# A minibinder against Ku from Clostridium frigoris

A methionine, the very first residue of the target chain, sits at one edge of this site, beside a hydrophobic patch built from strands and a helix. The target is the non-homologous end joining protein Ku from Clostridium frigoris, and the binder is an 81-residue miniprotein.

Target sequence: MHFAQLNQISPVYYEKTYQAAPEPGGEKAFELLRAALMSEQKIAIGKTVIGTKDTLMAIIPREEGILISTMFYADEIKELQKQYTKPVVSEQELNMAKTLISSMDTPFDPAKYKDEYQEKIRELIEIKISGKEIVASEPDRDVKVIDLMEALKASVEKAKNDKESA

Starting binder: GRRRRRRRRRRRYFPVYAKARPDGDEARIEVSVELDDDDDDGDRRELEFSFRLQGPPPPEVVEAIARHIAELALLLAEALS

Co-folded model of the target and the binder:
């Protein structure tokens, strides 16, 4: 096990990330670890065997707790086919772009973003349950109530797979 | 690195206990390290990690996480002793 700088690891190396929080009564040890890593701006990196494979793991401090992530090895990451040659950018062009970026600066709020596809599926199911008729306006006229149930099942499976895979 | 001395003395390891179990969409992990502390309170000091993971991770991943936390707990126990 060793420690690396918090911002040294490219996000592409993190495979699956889990949120950790202390149980009641376990707060002191949990906070000691989190605060020490945060104060030093470090992550803990270790290897362990999972099944028949050595797996890299990272323990990552956050303000709100600790993240624990499995990691890829370097040979598991596809590189870009080629790096580009960086052209010269004038100071004036750069300053104009910086000004535009700064004028559009907004704190990230994940609650503002919703999966609209999932919400549309729930709305259609509610209409069916309440006995309302679905007025289709899509190009496929063969879409039926059965298709709604299959779409819901597929969306649930996709959400589960994304949660487990990502 | 642990520094070893030529010894007539007791042990320099810390007993470690680790448990992990699934609980719905979480996994619960408990790691406890007994500190060799001979203070006057009569109770053994311990460093206890008790936490939950969202997800949950697959069982083999949960076990791997518990082993990593146990390793960190041992390093902290050496530093605190």
């Amino acid at each position: 096990m060793h420690f690396a700088q918090l911002n040294q690891i490219s996000p592409v190396y993190y495979e699956k990330t889990y949120q950790a929080a202390p149980e009641p009564g376990g707060e002191k040890a949990f906070e000691l670890l989190r605060a020490a890593l945060m104060s030093e701006q470090k992550i803990a990196i270790g290897k362990t065997v999972i099944g028949t494979k050595d797996t890299l793991m990272a323990i990552i401090p956050r303000e709100e707790g600790i993240l624990i992530s499995t990691m890829f090895y370097a040979d598991e990451i596809k590189e870009l086919q080629k790096q580009y040659t960086k052209p010269v950018v004038s100071e004036q062009e750069l300053n104009m772009a910086k000004t535009l970026i700064s004028s559009m600066d907004t704190p990230f709020d994940p609650a503002k973003y919703k999966d609209e596809y999932q919400e549309k599926i729930r709305e259609l199911i509610e209409i069916k349950i309440s006995g309302k008729e679905i007025v289709a306006s899509e190009p496929d006229r063969d879409v039926k109530v059965i298709d709604l149930m299959e779409a819901l099942k597929a969306s649930v499976e996709k959400a589960k797979n994304d949660k487990e895979s990502a | 690195g642990r520094r070893r001395r030529r010894r007539r003395r007791r042990r320099r390891y810390f007993p470690v206990y680790a448990k992990a179990r699934p609980d719905g969409d979480e996994a619960r992990i408990e790691v406890s390290v007994e500190l060799d502390d001979d203070d006057d309170d009569g109770d053994r000091r311990e460093l206890e990690f008790s936490f939950r993971l969202q997800g949950p991770p697959p069982p083999e991943v949960v076990e791997a996480i518990a082993r990593h936390i146990a390793e960190l707990a041992l390093l902290l126990a050496e530093a605190l002793s």

Structures and outcomes here are all computed, with each swap's effect inferred from a predicted interface rather than measured.

The binder's third strand pairs with the target's backbone at Gln19, Ala21 and Glu23, while its helix lies across the target's Ile50, Met57 and Ile59. Every swap is in the binder, and each mutant is built on and compared with the current lead, initially the starting design.

## The helix face

Swapped into the current lead, Leu72→Ala leaves predicted binding about the same. The leucine reaches from the helix into a pocket lined by the target's Met1, Phe3, Leu33, Ala44 and Ile59, whereas alanine touches only Met1. The binder's Ile69 picks up target Ile59 and Ile68, which may offset the loss. We keep the leucine.

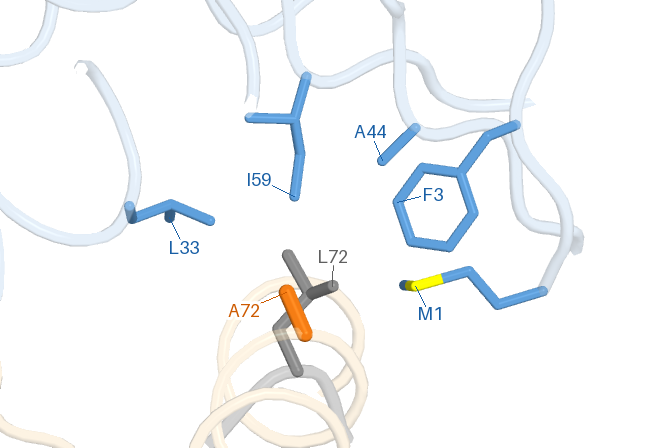
Leu72→Ala, with the old side chain gray, the new one orange, and target Met1, Phe3, Leu33, Ala44 and Ile59 blue. Dashes in these pictures mark polar contacts in a single prediction; some don't hold up in repeat predictions, and the text doesn't count them.

Gln54→Ala + Ala64→Gly is likely a wash for predicted binding. Position 54 holds target Gln19 through a backbone hydrogen bond, which alanine makes equally well. On the helix, glycine gives up the methyl contact with target Ile50 but gains a backbone hydrogen bond to target Thr48, plausibly an even trade. The lead stays.

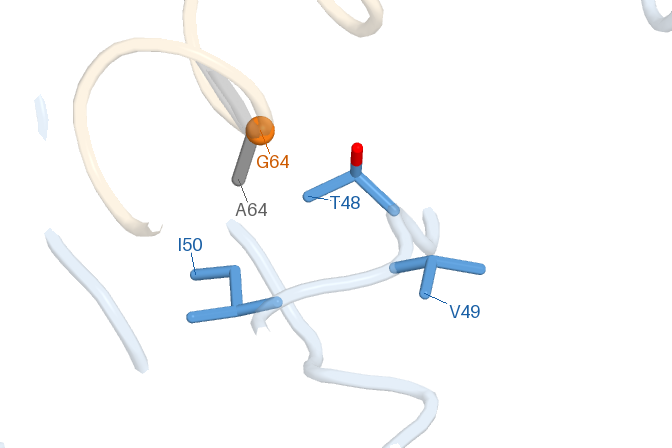
Ala64→Gly near target Thr48, Val49 and Ile50, with the old binder laid onto the new pose.

The binder with Pro57→Leu + Leu72→Phe is expected to bind far less avidly than the current lead. Pro57, in the loop before the helix, normally rests against target Tyr18, and Leu72 occupies the pocket. The mutant has no reliable placement, so we cannot read its contacts. A looser loop or an overfilled pocket could be responsible.

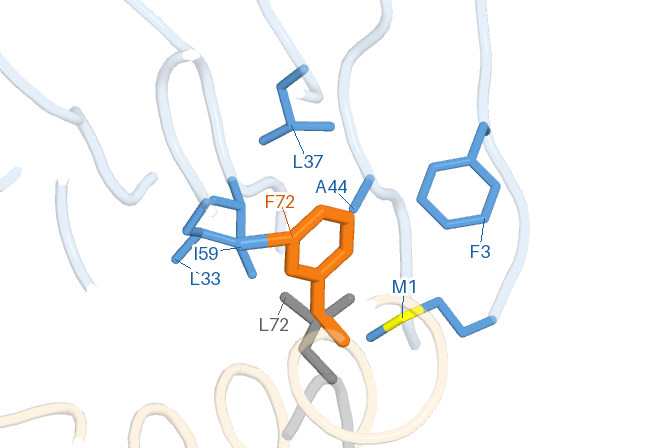
Leu72→Phe among target Met1, Phe3, Leu33, Leu37, Ala44 and Ile59.

The Ala64→Val + Leu75→Ser mutant is predicted to be a much worse binder, again without a trustworthy pose. Ala64 lies close against target Ile50, where a branched side chain may not fit. Leu75 only grazes target Met1, though serine could weaken the helix itself. The pair does not separate these possibilities.

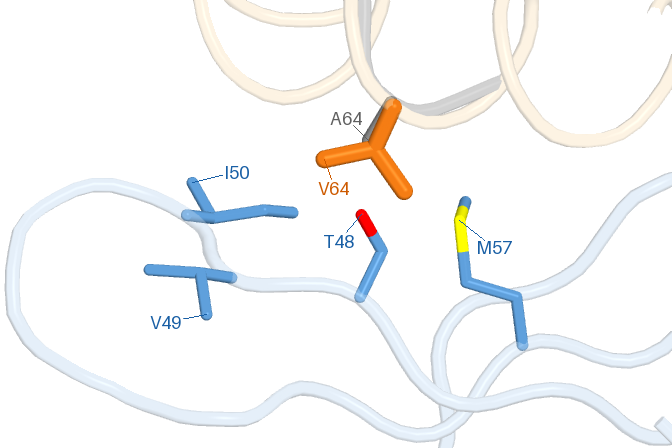
Ala64→Val near target Thr48, Val49, Ile50 and Met57, with the mutant laid onto the earlier design's pose.

## Around the target's Glu23 and Phe30

Introducing Phe51→Glu + Ala64→Val severely impairs predicted binding. Phe51 projects from the pairing strand onto target Phe30, and glutamate would put a charge into that greasy contact. No dependable complex emerges. Both mutants carrying Val64 fare badly, which makes it a suspect, but each has another swap that could do the damage.

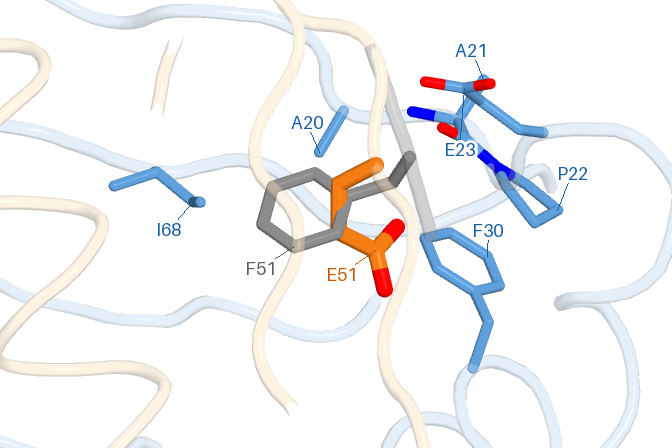
Phe51→Glu near target Ala20, Ala21, Pro22, Glu23, Phe30 and Ile68.

Arg28→Glu + Leu72→Tyr is a predicted setback. Arg28, on the second strand, forms a salt bridge with target Glu23, so the swap sets acid against acid. Tyrosine meanwhile brings a large ring to the leucine's pocket. Either could hurt, and the pose is too uncertain to say which does.

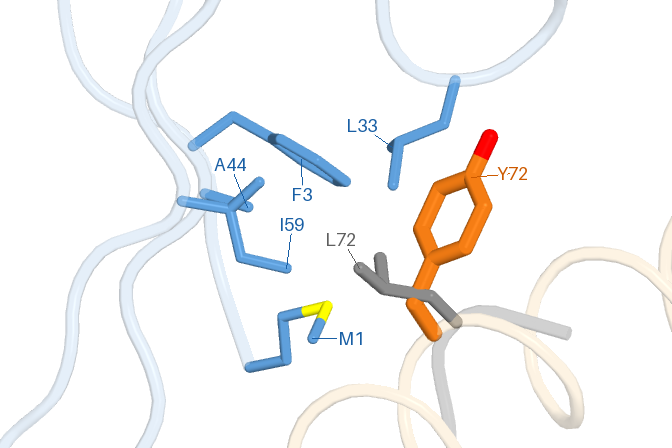
Leu72→Tyr among target Met1, Phe3, Leu33, Ala44 and Ile59.

With Ser50→Arg, the binder is expected to hold the target more avidly than the current lead. Arginine keeps serine's backbone pairing and side-chain contact with target Glu23, and adds a hydrogen bond to the backbone of target Pro24. A long hydrogen-bond donor seems well suited to this loop's exposed carbonyls, and its positive charge may also suit the nearby glutamate. This mutant becomes the lead.

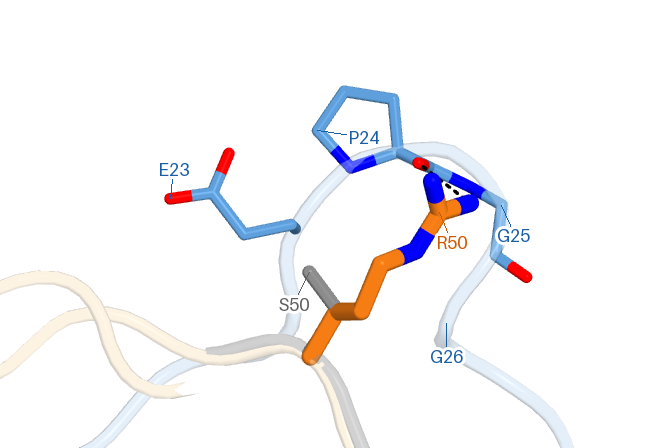
Ser50→Arg beside target Glu23, Pro24, Gly25 and Gly26.

## The pocket beside Met1

The Leu72→Phe mutant is modelled as a worse binder than the current lead. The ring still meets target Met1, Phe3 and Leu33 but loses Ala44 and Ile59. The binder's Phe49 also loses target Phe30, although Phe51 gains target Ala20. Since alanine sheds more of the pocket at no apparent cost, I suspect the trouble is bulk that disturbs neighbouring packing.

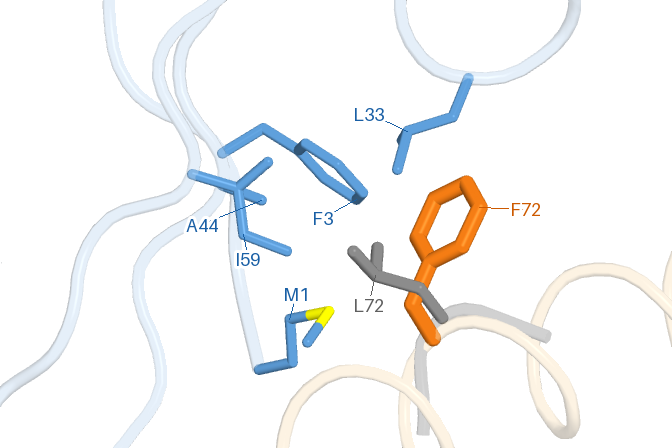
Leu72→Phe with target Met1, Phe3, Leu33, Ala44 and Ile59.

Placed in the current lead, Leu72→Ile makes no real difference to predicted binding. Isoleucine retains target Met1, Leu33 and Ile59 while letting go of Phe3 and Ala44, and the binder's Arg52 gains a salt bridge to target Glu23. An aliphatic residue of the same size apparently fits well enough, but leucine stays.

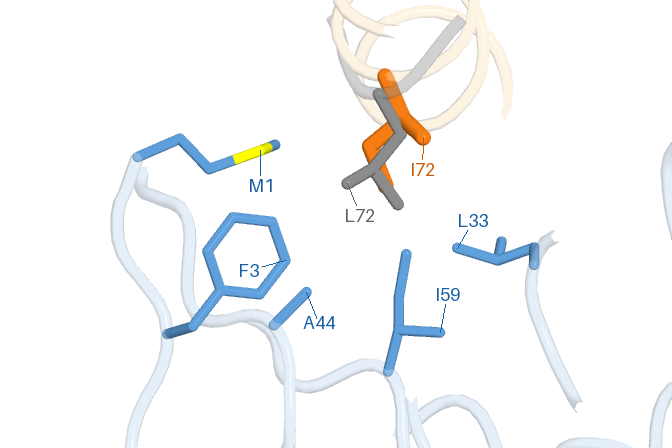
Leu72→Ile with target Met1, Phe3, Leu33, Ala44 and Ile59.

Arg67→Gln + Leu72→Gln comes out as a wash in the prediction. In the current lead, Arg67 only brushes target Thr48 and Val49, so there is little to lose, and its replacement still skims Thr48. Gln72 reaches target Met1, Leu33 and Ile59. Even a polar side chain is accepted here, suggesting that size matters more than greasiness. Neither swap is kept.

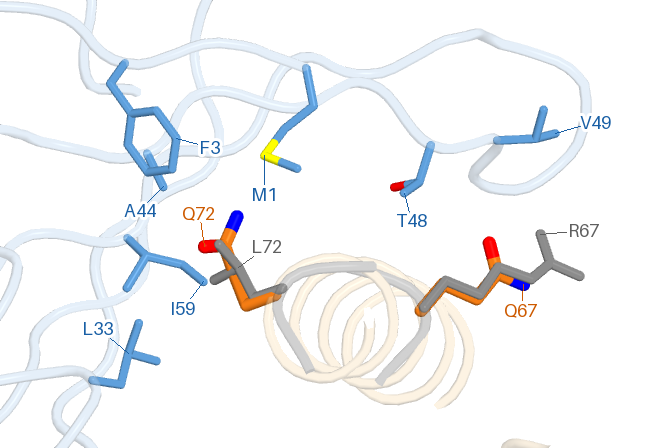
Arg67→Gln + Leu72→Gln with target Met1, Phe3, Leu33, Ala44, Thr48, Val49 and Ile59.

## The strand's end, the loop and the helix

The binder with Leu53→Asn is expected to bind far less avidly than the current lead. Leu53 lies against target Ala20, between binder residues whose backbones pair with the target strand. The mutant cannot be placed with confidence. Asparagine may bury an unsatisfied amide here, or upset the strand, a conformation it tends to disfavor.

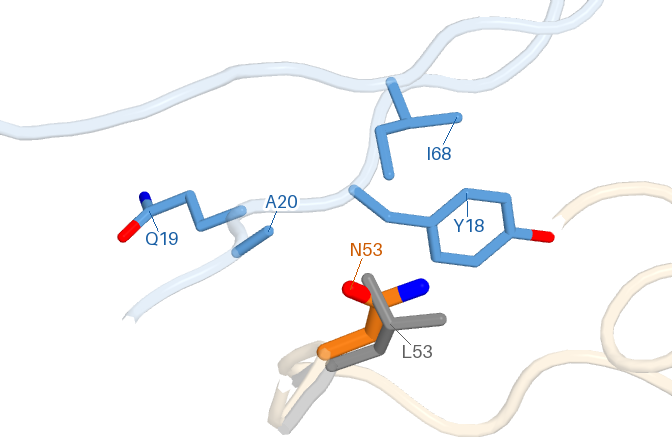
Leu53→Asn near target Tyr18, Gln19, Ala20 and Ile68.

The Glu60→Asp + His68→Val mutant is predicted to be a better binder. Aspartate keeps the contact with target Ile50. Histidine lay against target Met1, Gly46 and Ile59, whereas valine contacts target Thr48 and Met57, and the binder's Glu71 gains a hydrogen bond to the backbone of target Met1. A compact nonpolar group may sit better on this sheet than an imidazole, but neither swap is tested alone. Both go into the new lead.

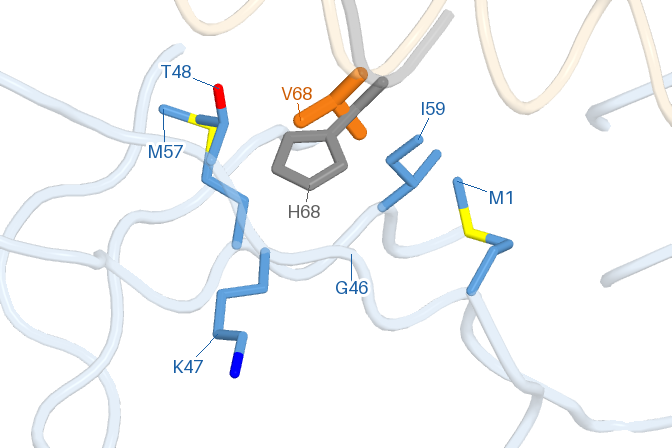
His68→Val with target Met1, Gly46, Lys47, Thr48, Met57 and Ile59.

Made in the current lead, Pro57→Val does not appreciably alter predicted binding. Valine leans on target Tyr18 as proline did, though the pose shifts. On the helix, Ala64 gains target Thr48 and Val68 gains target Ile59, while Arg67 loses its hydrogen bond to Thr48. Proline's ring thus seems dispensable, but with nothing gained it stays.

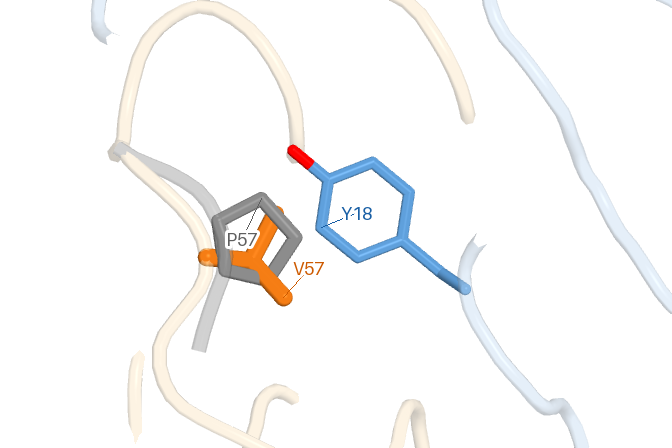
Pro57→Val against target Tyr18, with the old binder laid onto the new pose.

## Along the pairing strand

Phe49→Tyr + Arg50→His is likely a setback for predicted binding. Phe49 spans target Ala29, Phe30 and Leu33, and tyrosine keeps only Ala29, perhaps because its hydroxyl is unwelcome on that nonpolar helix. Histidine preserves the pairing with target Glu23 and touches Gly26, but loses the hydrogen bond to Pro24. Either loss could account for the result.

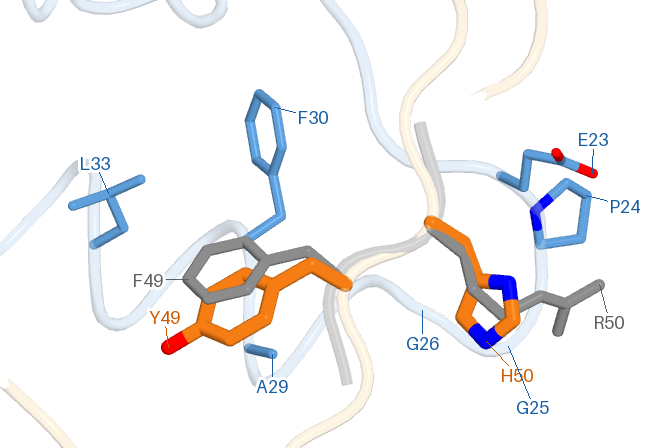
Phe49→Tyr + Arg50→His with target Glu23, Pro24, Gly25, Gly26, Ala29, Phe30 and Leu33.

With Leu53→Ala + Gln54→Ala, the binder is expected to bind more avidly, and this mutant takes over as the lead. Ala53 makes only glancing contact with target Gln19 and Ala20, while Ala54 keeps the backbone bond to Gln19 without glutamine's side-chain contact. Ala64 now engages target Thr48, and Val68 reaches target Ile59.

Trimming the strand may let the helix settle, but those same gains appear in the previous two mutants without benefit, so the contacts do not really explain this result. Asparagine's failure at 53 now looks more like a matter of polarity or backbone preference than of lost bulk.

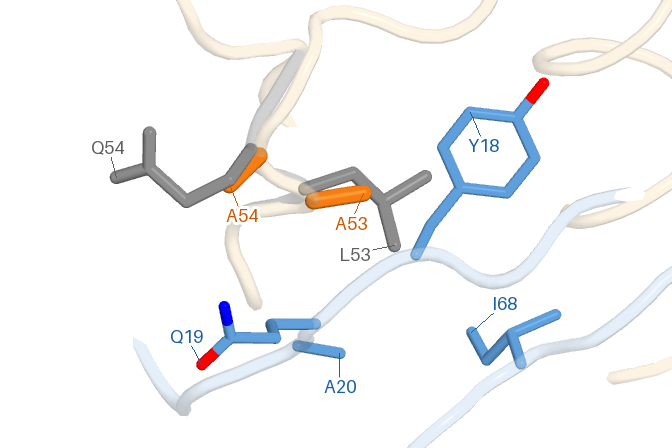
Leu53→Ala + Gln54→Ala near target Tyr18, Gln19, Ala20 and Ile68.

## The strand's flank and the helix

The Glu48→Arg + Leu72→Ala mutant is predicted to bind about as well as the current lead. Glu48 hardly reaches target Gly26 and Ala29, and arginine is similarly peripheral, with no charged partner among its contacts. Ala72 retains only target Met1 and Leu33, while the binder's Ile69 gains target Ile68. Again the pocket seems to tolerate being underfilled. The lead is unchanged.

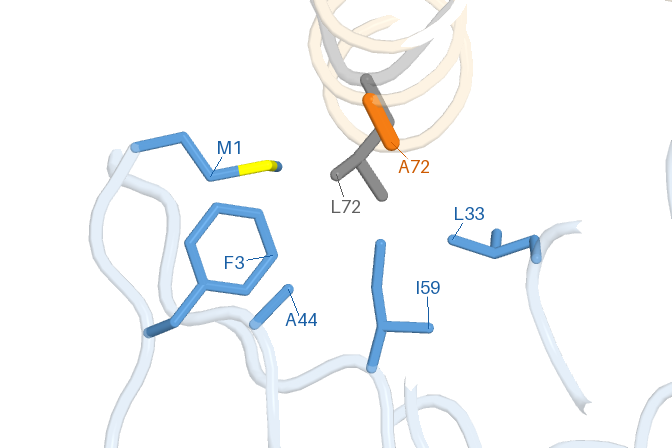
Leu72→Ala with target Met1, Phe3, Leu33, Ala44 and Ile59.

Swapped into the current lead, Glu48→Arg + Ala64→Gly leaves predicted binding essentially unchanged. Arg48 again just skims target Gly25, Gly26 and Ala29. Glycine loses alanine's packing against target Thr48 and Ile50 but keeps the backbone bond to Thr48, so close approach may matter more here than the methyl group. Neither swap is kept.

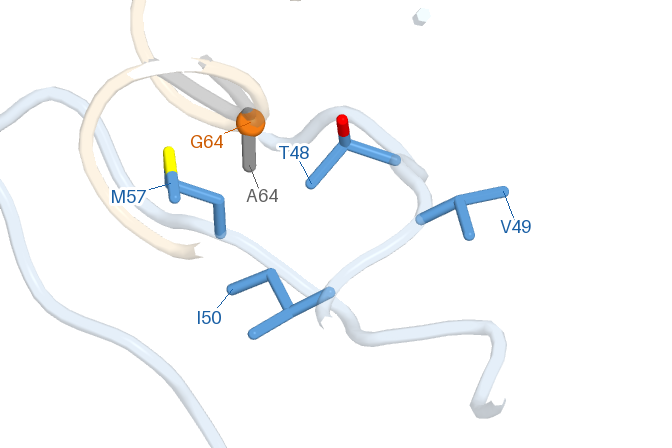
Ala64→Gly near target Thr48, Val49, Ile50 and Met57.

## What this target wants

The best design carries Ser50→Arg + Leu53→Ala + Gln54→Ala + Glu60→Asp + His68→Val, and its predicted binding is far better than the starting design's, with a confidently modelled interface.

Final binder: GRRRRRRRRRRRYFPVYAKARPDGDEARIEVSVELDDDDDDGDRRELEFRFRAAGPPPPDVVEAIARVIAELALLLAEALS

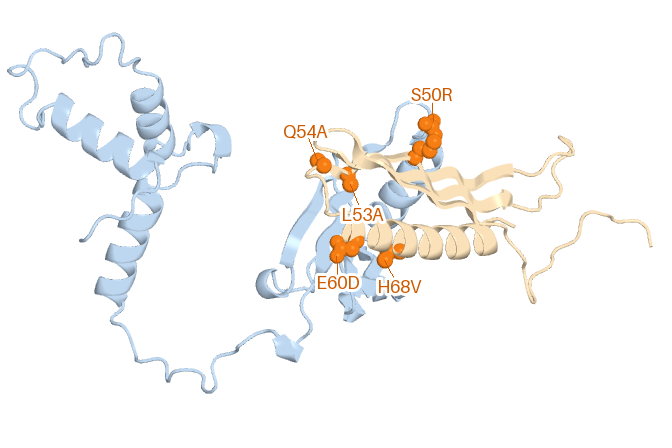
The final complex, with the target pale blue, the binder pale orange, and side chains that differ from the start as orange spheres.

The predictions favor a strand whose positions 50, 52 and 54 pair with the backbone of target Glu23, Ala21 and Gln19. Arginine at 50 is the clearest single gain, reaching the target's Pro24 loop, with Arg28 nearby bridging to target Glu23. Phenylalanines at 49 and 51 cover the patch around target Phe30, and alanines serve well at 53 and 54.

Beyond the strand, they favor proline or valine at 57 against target Tyr18, alanine or glycine at 64 by target Thr48, and Asp60 together with Val68 over the target's sheet. Position 72 accepts leucine, isoleucine, alanine or glutamine, and positions 48 and 67 appear forgiving.

The predictions argue against asparagine at 53 and aromatic rings at 72. Valine at 64, acids at 28 or 51, tyrosine at 49, histidine at 50, leucine at 57 and serine at 75 also warrant caution, though each appears only alongside another swap.